A minibinder against prophage minor tail protein Z

The surface that this binder covers on prophage minor tail protein Z (GPZ), from Hyphomicrobiales, is formed mainly by helices from near the two ends of the target chain. Leucine, valine and methionine side chains make a nonpolar patch, with polar and charged residues around it. Every structure and binding outcome described here is predicted by computation, with none measured by experiment.

The target sequence, which may be one domain of the protein, is: MSGLLEVKLDDAQLARMANLLGAAGKNAGKAIVRAVNHTGDKARTRMVRTLTAQTGLKRKVIVRALKVDRASTGGPKGNGARSAYVIRSRGGDISLKFFGAKEGPGGVTAKVRGKSWHDDHAFMTGGRWPNRTRLKLGGHVYKRLGRKRIPIAEQRSGLFIPEEMITGESEAAFFEVVESDLTDRLVHEVGRLLEGGR

The 78-residue starting binder is: SNEKHLIIFQLFISYLNVSPETKEKLTKIFLRYIEANEKGDDKRIEELEEEMLEVLKNPKHKRKMVHFFKAIRRLMKQ

The two are predicted to dock like this:
Amino acid sequence: MSGLLEVKLDDAQLARMANLLGAAGKNAGKAIVRAVNHTGDKARTRMVRTLTAQTGLKRKVIVRALKVDRASTGGPKGNGARSAYVIRSRGGDISLKFFGAKEGPGGVTAKVRGKSWHDDHAFMTGGRWPNRTRLKLGGHVYKRLGRKRIPIAEQRSGLFIPEEMITGESEAAFFEVVESDLTDRLVHEVGRLLEGGR
Amino acid sequence: SNEKHLIIFQLFISYLNVSPETKEKLTKIFLRYIEANEKGDDKRIEELEEEMLEVLKNPKHKRKMVHFFKAIRRLMKQ
Repeated sequence: MSGLLEVKLDDAQLARMANLLGAAGKNAGKAIVRAVNHTGDKARTRMVRTLTAQTGLKRKVIVRALKVDRASTGGPKGNGARSAYVIRSRGGDISLKFFGAKEGPGGVTAKVRGKSWHDDHAFMTGGRWPNRTRLKLGGHVYKRLGRKRIPIAEQRSGLFIPEEMITGESEAAFFEVVESDLTDRLVHEVGRLLEGGR
Repeated sequence: SNEKHLIIFQLFISYLNVSPETKEKLTKIFLRYIEANEKGDDKRIEELEEEMLEVLKNPKHKRKMVHFFKAIRRLMKQ
């Protein structure tokens, strides 16, 4: 599963901005790109912080699932130019292991999106009572598929980082920063550009 | 220096993607805004900001314009 968030100016907006800056300034595109990337980095930071609270996942787990493609003016010929700052995410159903899963006498408990998850028949250890030992299967949560001891199946959270990223407070935090910060950064970067003749 | 502020304003208005009619109205108000700023007339500046907000009907555009006021005031004080 994948998800995408971006900070961009559409092609019509870019054309109008380039015309206003006189197109003669070699650094016009750089100023716009700096504003987009600065805004994007700030929005990403806020989104990640909100996403940890929204999901109950540690920041490290979330950041690992993300890829950032920065805006760029490209090389001398404009090759590889990108007008947007893009956050892409990939990931499947996340293991309960990452949500503080613990086994007790009544089964396994974890906390997903700040809410209790519990299953009487789940386990993380094996062996005979009372000498149970941790399974050498990565610390994940399991259930038997039938009445036999095997096969077993890993129990997962039902939480996908790509879905969480583009919904709820996490998505709102991203776009709130974009709406407030992009204007300020555009004014700042273009103001610097127009003052550069000093 | 006033040319710089007008260019930045026009760039911001293009970012808002409003109608040409709205752009013309806002630009006329902003020219008076520049004059008020040169005179240090803070009361007049506030009146002109409210006037510009009244031209905008979309609440989302109004919010972006408020952010623009904060940014442009900072730039003009440098």

The binder meets this surface with its first and fourth helices. On the first, I7, I8, Q10, L11 and Y15 lie against the nonpolar patch. On the fourth, F68 and A71 cover the target's V187, while R63 and R74 form salt bridges with the target's E179 and D184. Each round makes one or more replacements in the working design, the best so far, and is compared with it.

In round 1, Y15->Q is predicted to impair binding. The tyrosine rests against the target's L9, M17, L182 and L186 and makes a backbone hydrogen bond with its Q13. The variant has no reliably modelled position on the target, but a smaller, polar amide is probably a poor substitute for a ring among these nonpolar residues.

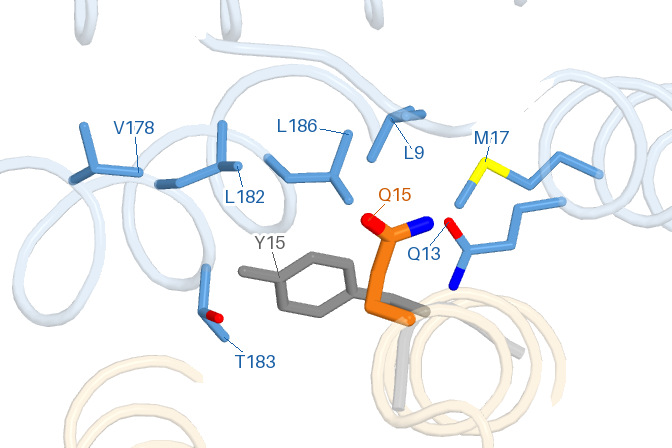
Y15->Q is shown with the old side chain in gray, the new one in orange and target residues, including L9, M17, L182 and L186, in blue. These views use one predicted model apiece and draw its polar contacts as dashes; a bond that most other predictions lack is treated as absent in the text.

Round 2 makes the replacement F68->Y, and computed binding goes down sharply. The phenylalanine lies on the target's V187, whereas the tyrosine variant cannot be placed with confidence. Only a hydroxyl distinguishes the two, which suggests that the site lacks either room for it or a hydrogen-bonding partner.

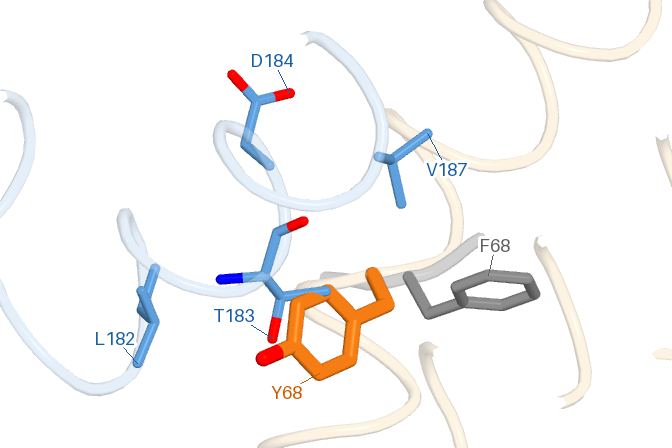
F68->Y is laid onto the earlier design's pose, beside target residues L182, T183, D184 and V187.

With S14->T on the first helix, round 3 scores far above the working design and takes its place. Serine offers only a backbone hydrogen bond to the target's R16, while threonine fits against both R16 and M17 of the target. Its extra methyl group probably covers nonpolar surface that serine leaves open.

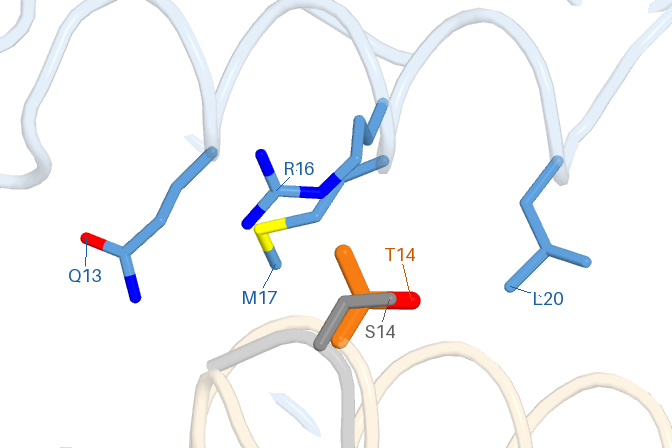
S14->T is shown with target residues Q13, R16, M17 and L20.

Round 4, Q10->M, is predicted to impair binding greatly. The glutamine leans on the target's L20, and methionine might seem a natural partner for a leucine. Yet no dependable bound arrangement emerges, and the contacts leave the loss unexplained.

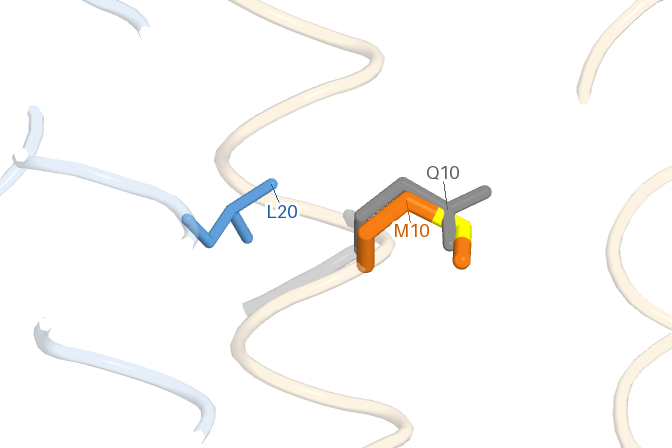
Q10->M is shown beside the target's L20.

Round 5 combines I13->L with K60->S, and computed binding goes up, so both are carried forward. Binder position 13, on the first helix, has no lasting contact with the target before or after. On the fourth helix, K60 has none either, but serine grazes the target's E179, and the binder's K64 now settles against that glutamate. The gain may come from this rearrangement or from leucine's greater preference for helices, and neither replacement can be credited alone.

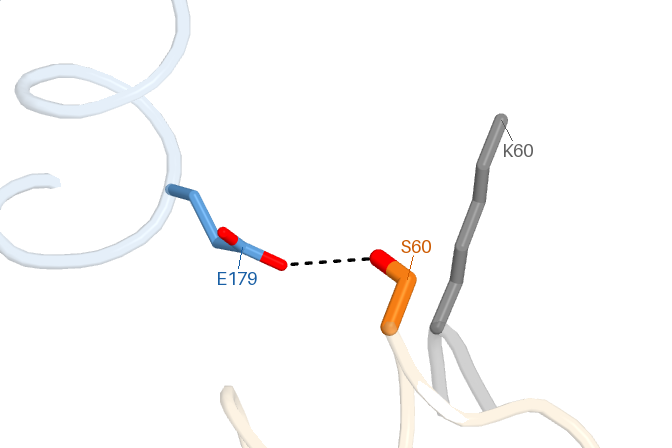
K60->S is shown beside the target's E179.

K4->Q and F68->E, paired in round 6, score far below the working design. The lysine, early in the first helix, touches the target's L194 and hydrogen bonds to its backbone, though it sits near the like charge of the target's R198. The variant's placement is uncertain. A carboxylate in place of the ring on the target's V187 would plausibly be costly, in keeping with round 2, but the two effects are not separated here.

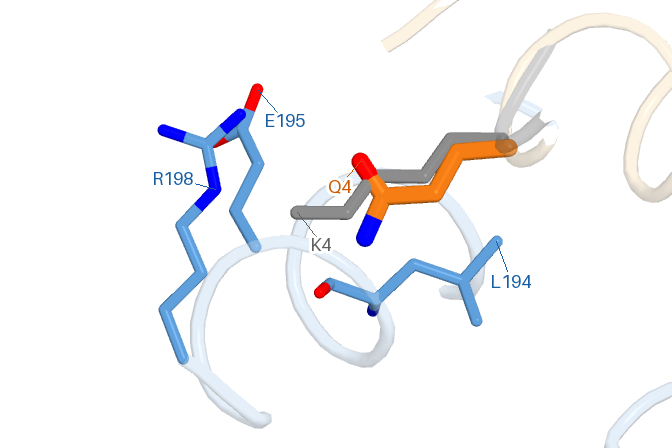
K4->Q is laid onto the earlier design's pose, with target residues L194, E195 and R198.

In round 7, I7->W sends computed binding steeply down. Isoleucine rests on the target's L194, whereas tryptophan lies against its A23 and A24, and the binder's Q10 loses the target's L20. New contacts elsewhere, including a salt bridge from the binder's K4 to the target's E195, do not compensate. The indole seems too bulky for the original site and may shift the first helix.

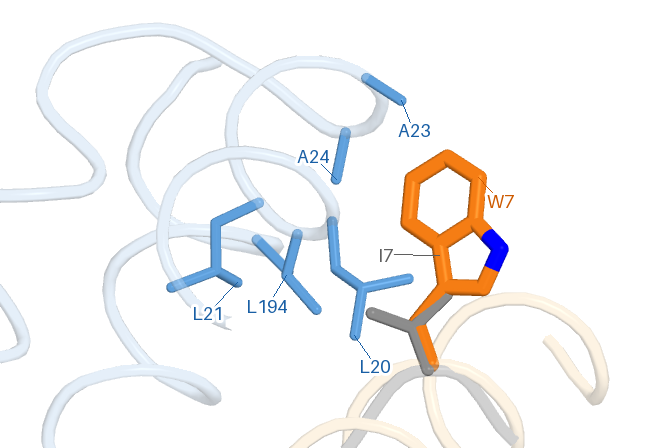
I7->W is shown among target residues L20, L21, A23, A24 and L194.

Round 8 tries Y15->L, which scores below the working design. Leucine keeps the backbone hydrogen bond to the target's Q13 and touches its M17, but gives up its L9, L182 and L186. The binder's H67 also leaves the target's T183, although other contacts form. Taken with round 1, this suggests that nonpolar character is insufficient and that the ring's reach matters.

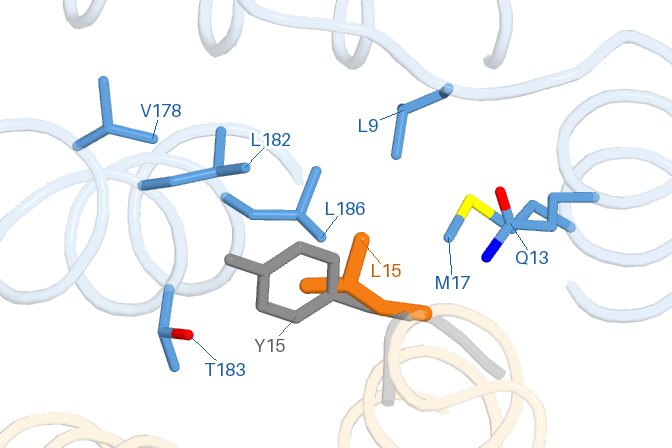
Y15->L is shown with target residues including L9, Q13, M17, L182 and L186.

The replacement in round 9, L11->V, is predicted to improve binding and joins the working design. Both side chains contact the target's M17 and V190, but valine exchanges its L21 for L20, and the binder's K4 gains a salt bridge with the target's E195. A shorter side chain may let the helix seat more comfortably while keeping this spot nonpolar.

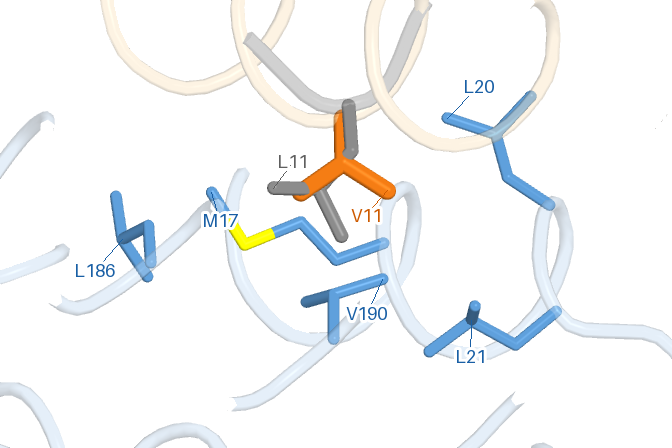
L11->V is shown among target residues M17, L20, L21, L186 and V190.

K64->R, in round 10, leaves computed binding about the same and is not kept. Either residue lies against the target's E179, as might be expected of two long, positively charged side chains.

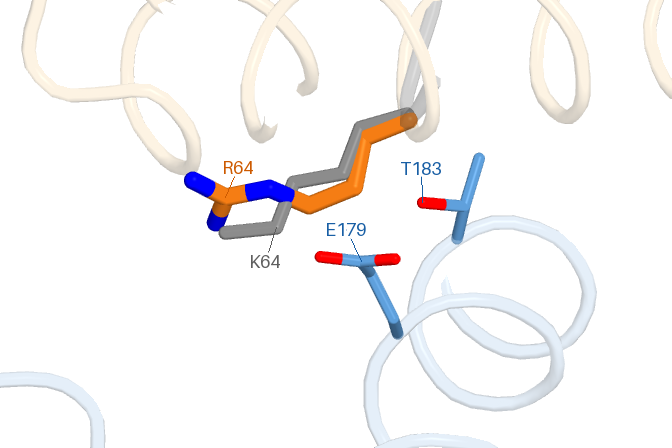
K64->R is shown with target residues E179 and T183.

Round 11 places L75->Y on the fourth helix and scores about level with the working design, which stays as it is. Leucine only brushes the target's V187, while tyrosine reaches its G191 and hydrogen bonds to its E195. The added bond may do little more than replace hydrogen bonds to water.

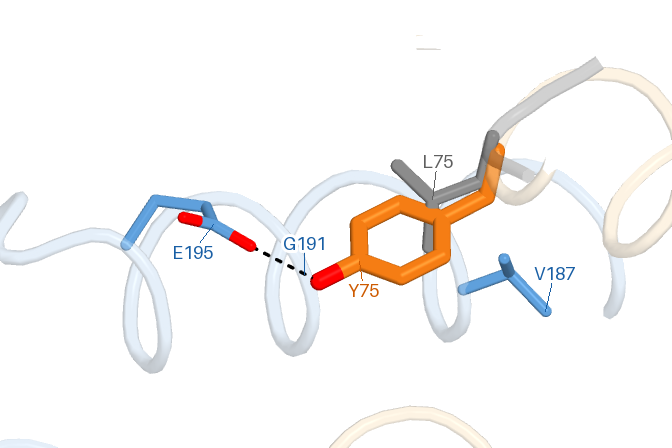
L75->Y is shown with target residues V187, G191 and E195.

In round 12, T14->D and H67->Q together are predicted to impair binding. Aspartate keeps threonine's backbone hydrogen bond to the target's Q13 and adds a salt bridge to its R16, but no longer fits closely against its Q13 and M17. Glutamine retains histidine's contact with the target's T183 and loses its S180. Elsewhere, the binder's Y15 gains the target's M17, and the binder's R63 stops resting on the target's E179. Lost packing may outweigh the new charge pair, though either replacement could be responsible.

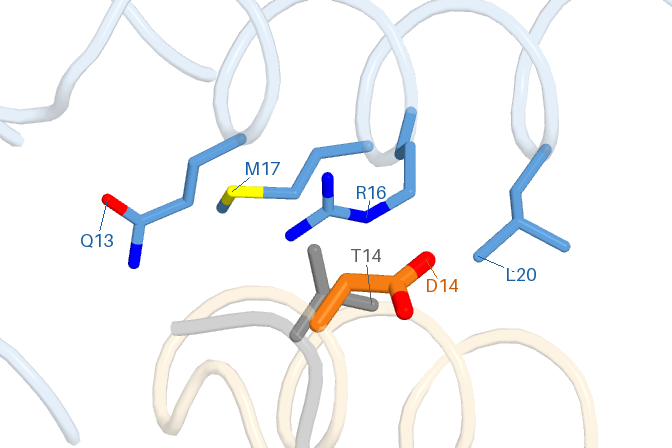
T14->D is shown with target residues Q13, R16, M17 and L20.

Round 13 joins I8->N to Y15->D, and computed binding goes far down. The isoleucine spans the target's V187 and L194, and the tyrosine covers its L9, L182 and L186. No trustworthy complex is obtained for the variant. Burying an amide and a charge against such residues is probably unfavorable, but their shares of the loss are unknown.

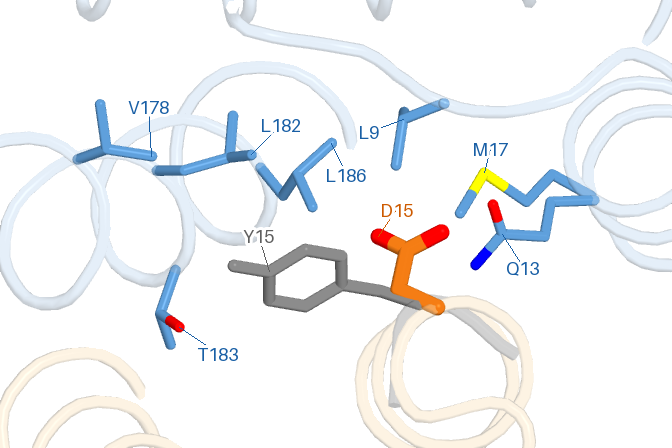
Y15->D is laid onto the earlier design's pose, near target residues including L9, M17, L182 and L186.

With K4->N, round 14 shows no appreciable change in predicted binding, and lysine stays. Asparagine still touches the target's L194 but lacks the salt bridge to its E195. That bridge therefore seems to add little, and is unlikely to explain round 9 by itself.

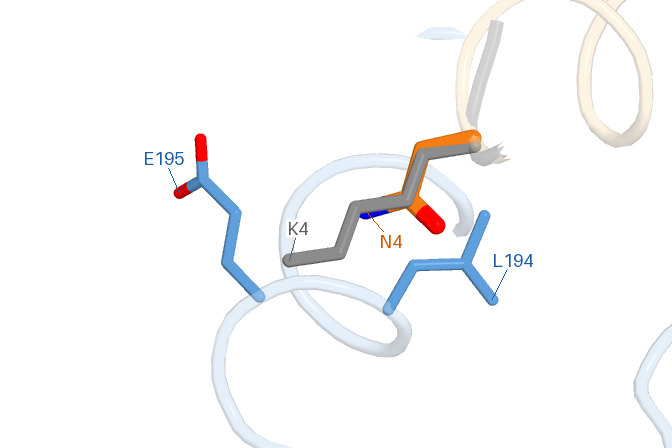
K4->N is shown beside target residues L194 and E195.

Round 15, I8->A, scores much like the working design and is not adopted. Alanine gives up the target's V187 and L194 for its V190. Meanwhile the binder's V11, F68 and L75 pick up the target's L186, T183 and V187, respectively, so neighboring side chains appear to make up for the missing bulk.

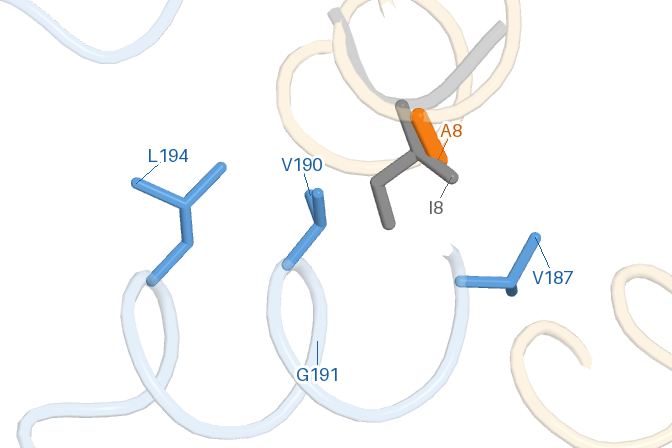
I8->A is shown with target residues V187, V190, G191 and L194.

In round 16, Q10->F with Y15->L scores far below the working design. Phenylalanine stays on the target's L20. Leucine keeps the backbone hydrogen bond to the target's Q13 and touches its M17 and L186, but misses its L9 and L182. The loss exceeds that of Y15->L alone, which hints at a cost from phenylalanine, although the working design has also acquired V11 since that round.

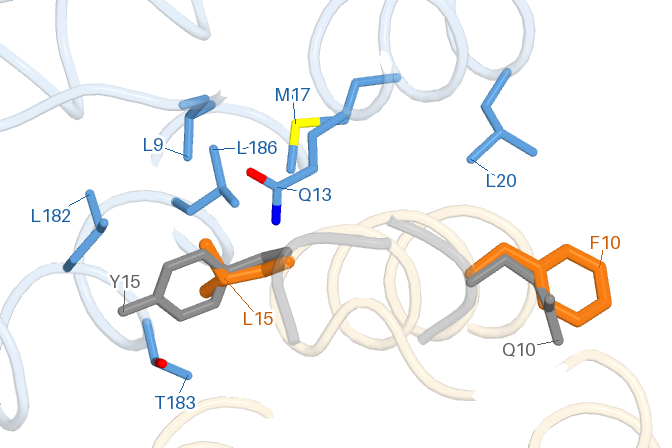
Y15->L and Q10->F are shown with target residues including L9, M17, L20, L182 and L186.

The best design of the series is that of round 9, which carries L11->V, I13->L, S14->T and K60->S. It scores far above the start, and its interface is predicted with confidence.

Its sequence is: SNEKHLIIFQVFLTYLNVSPETKEKLTKIFLRYIEANEKGDDKRIEELEEEMLEVLKNPSHKRKMVHFFKAIRRLMKQ

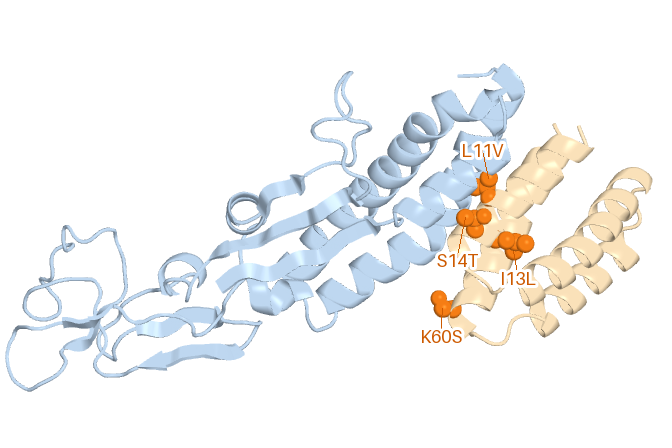
The final complex is shown with the target in pale blue, the binder in pale orange and the side chains that differ from the start as orange spheres.

Against this target, the predictions favor a close fit of side-chain size and shape to the nonpolar patch. On the binder's first helix, that means a compact valine at 11 against the target's M17, L20 and V190, threonine at 14 against its Q13, R16 and M17, and tyrosine at 15 reaching its L9, L182 and L186. The binder's I7 and Q10 are best retained. On the fourth helix, the predictions favor phenylalanine at 68 over the target's V187. The best model also has the binder's S60, R63 and K64 around the target's E179 and the binder's R74 paired with its partner D184, though their separate worth is untested.

Binder positions 4, 8, 64 and 75 tolerate the single replacements tried, and an extra salt bridge or hydrogen bond is no assurance of better computed binding. The predictions argue against great bulk at 7, large nonpolar residues at 10, smaller side chains at 15, and a hydroxyl, or probably a charge, at 68.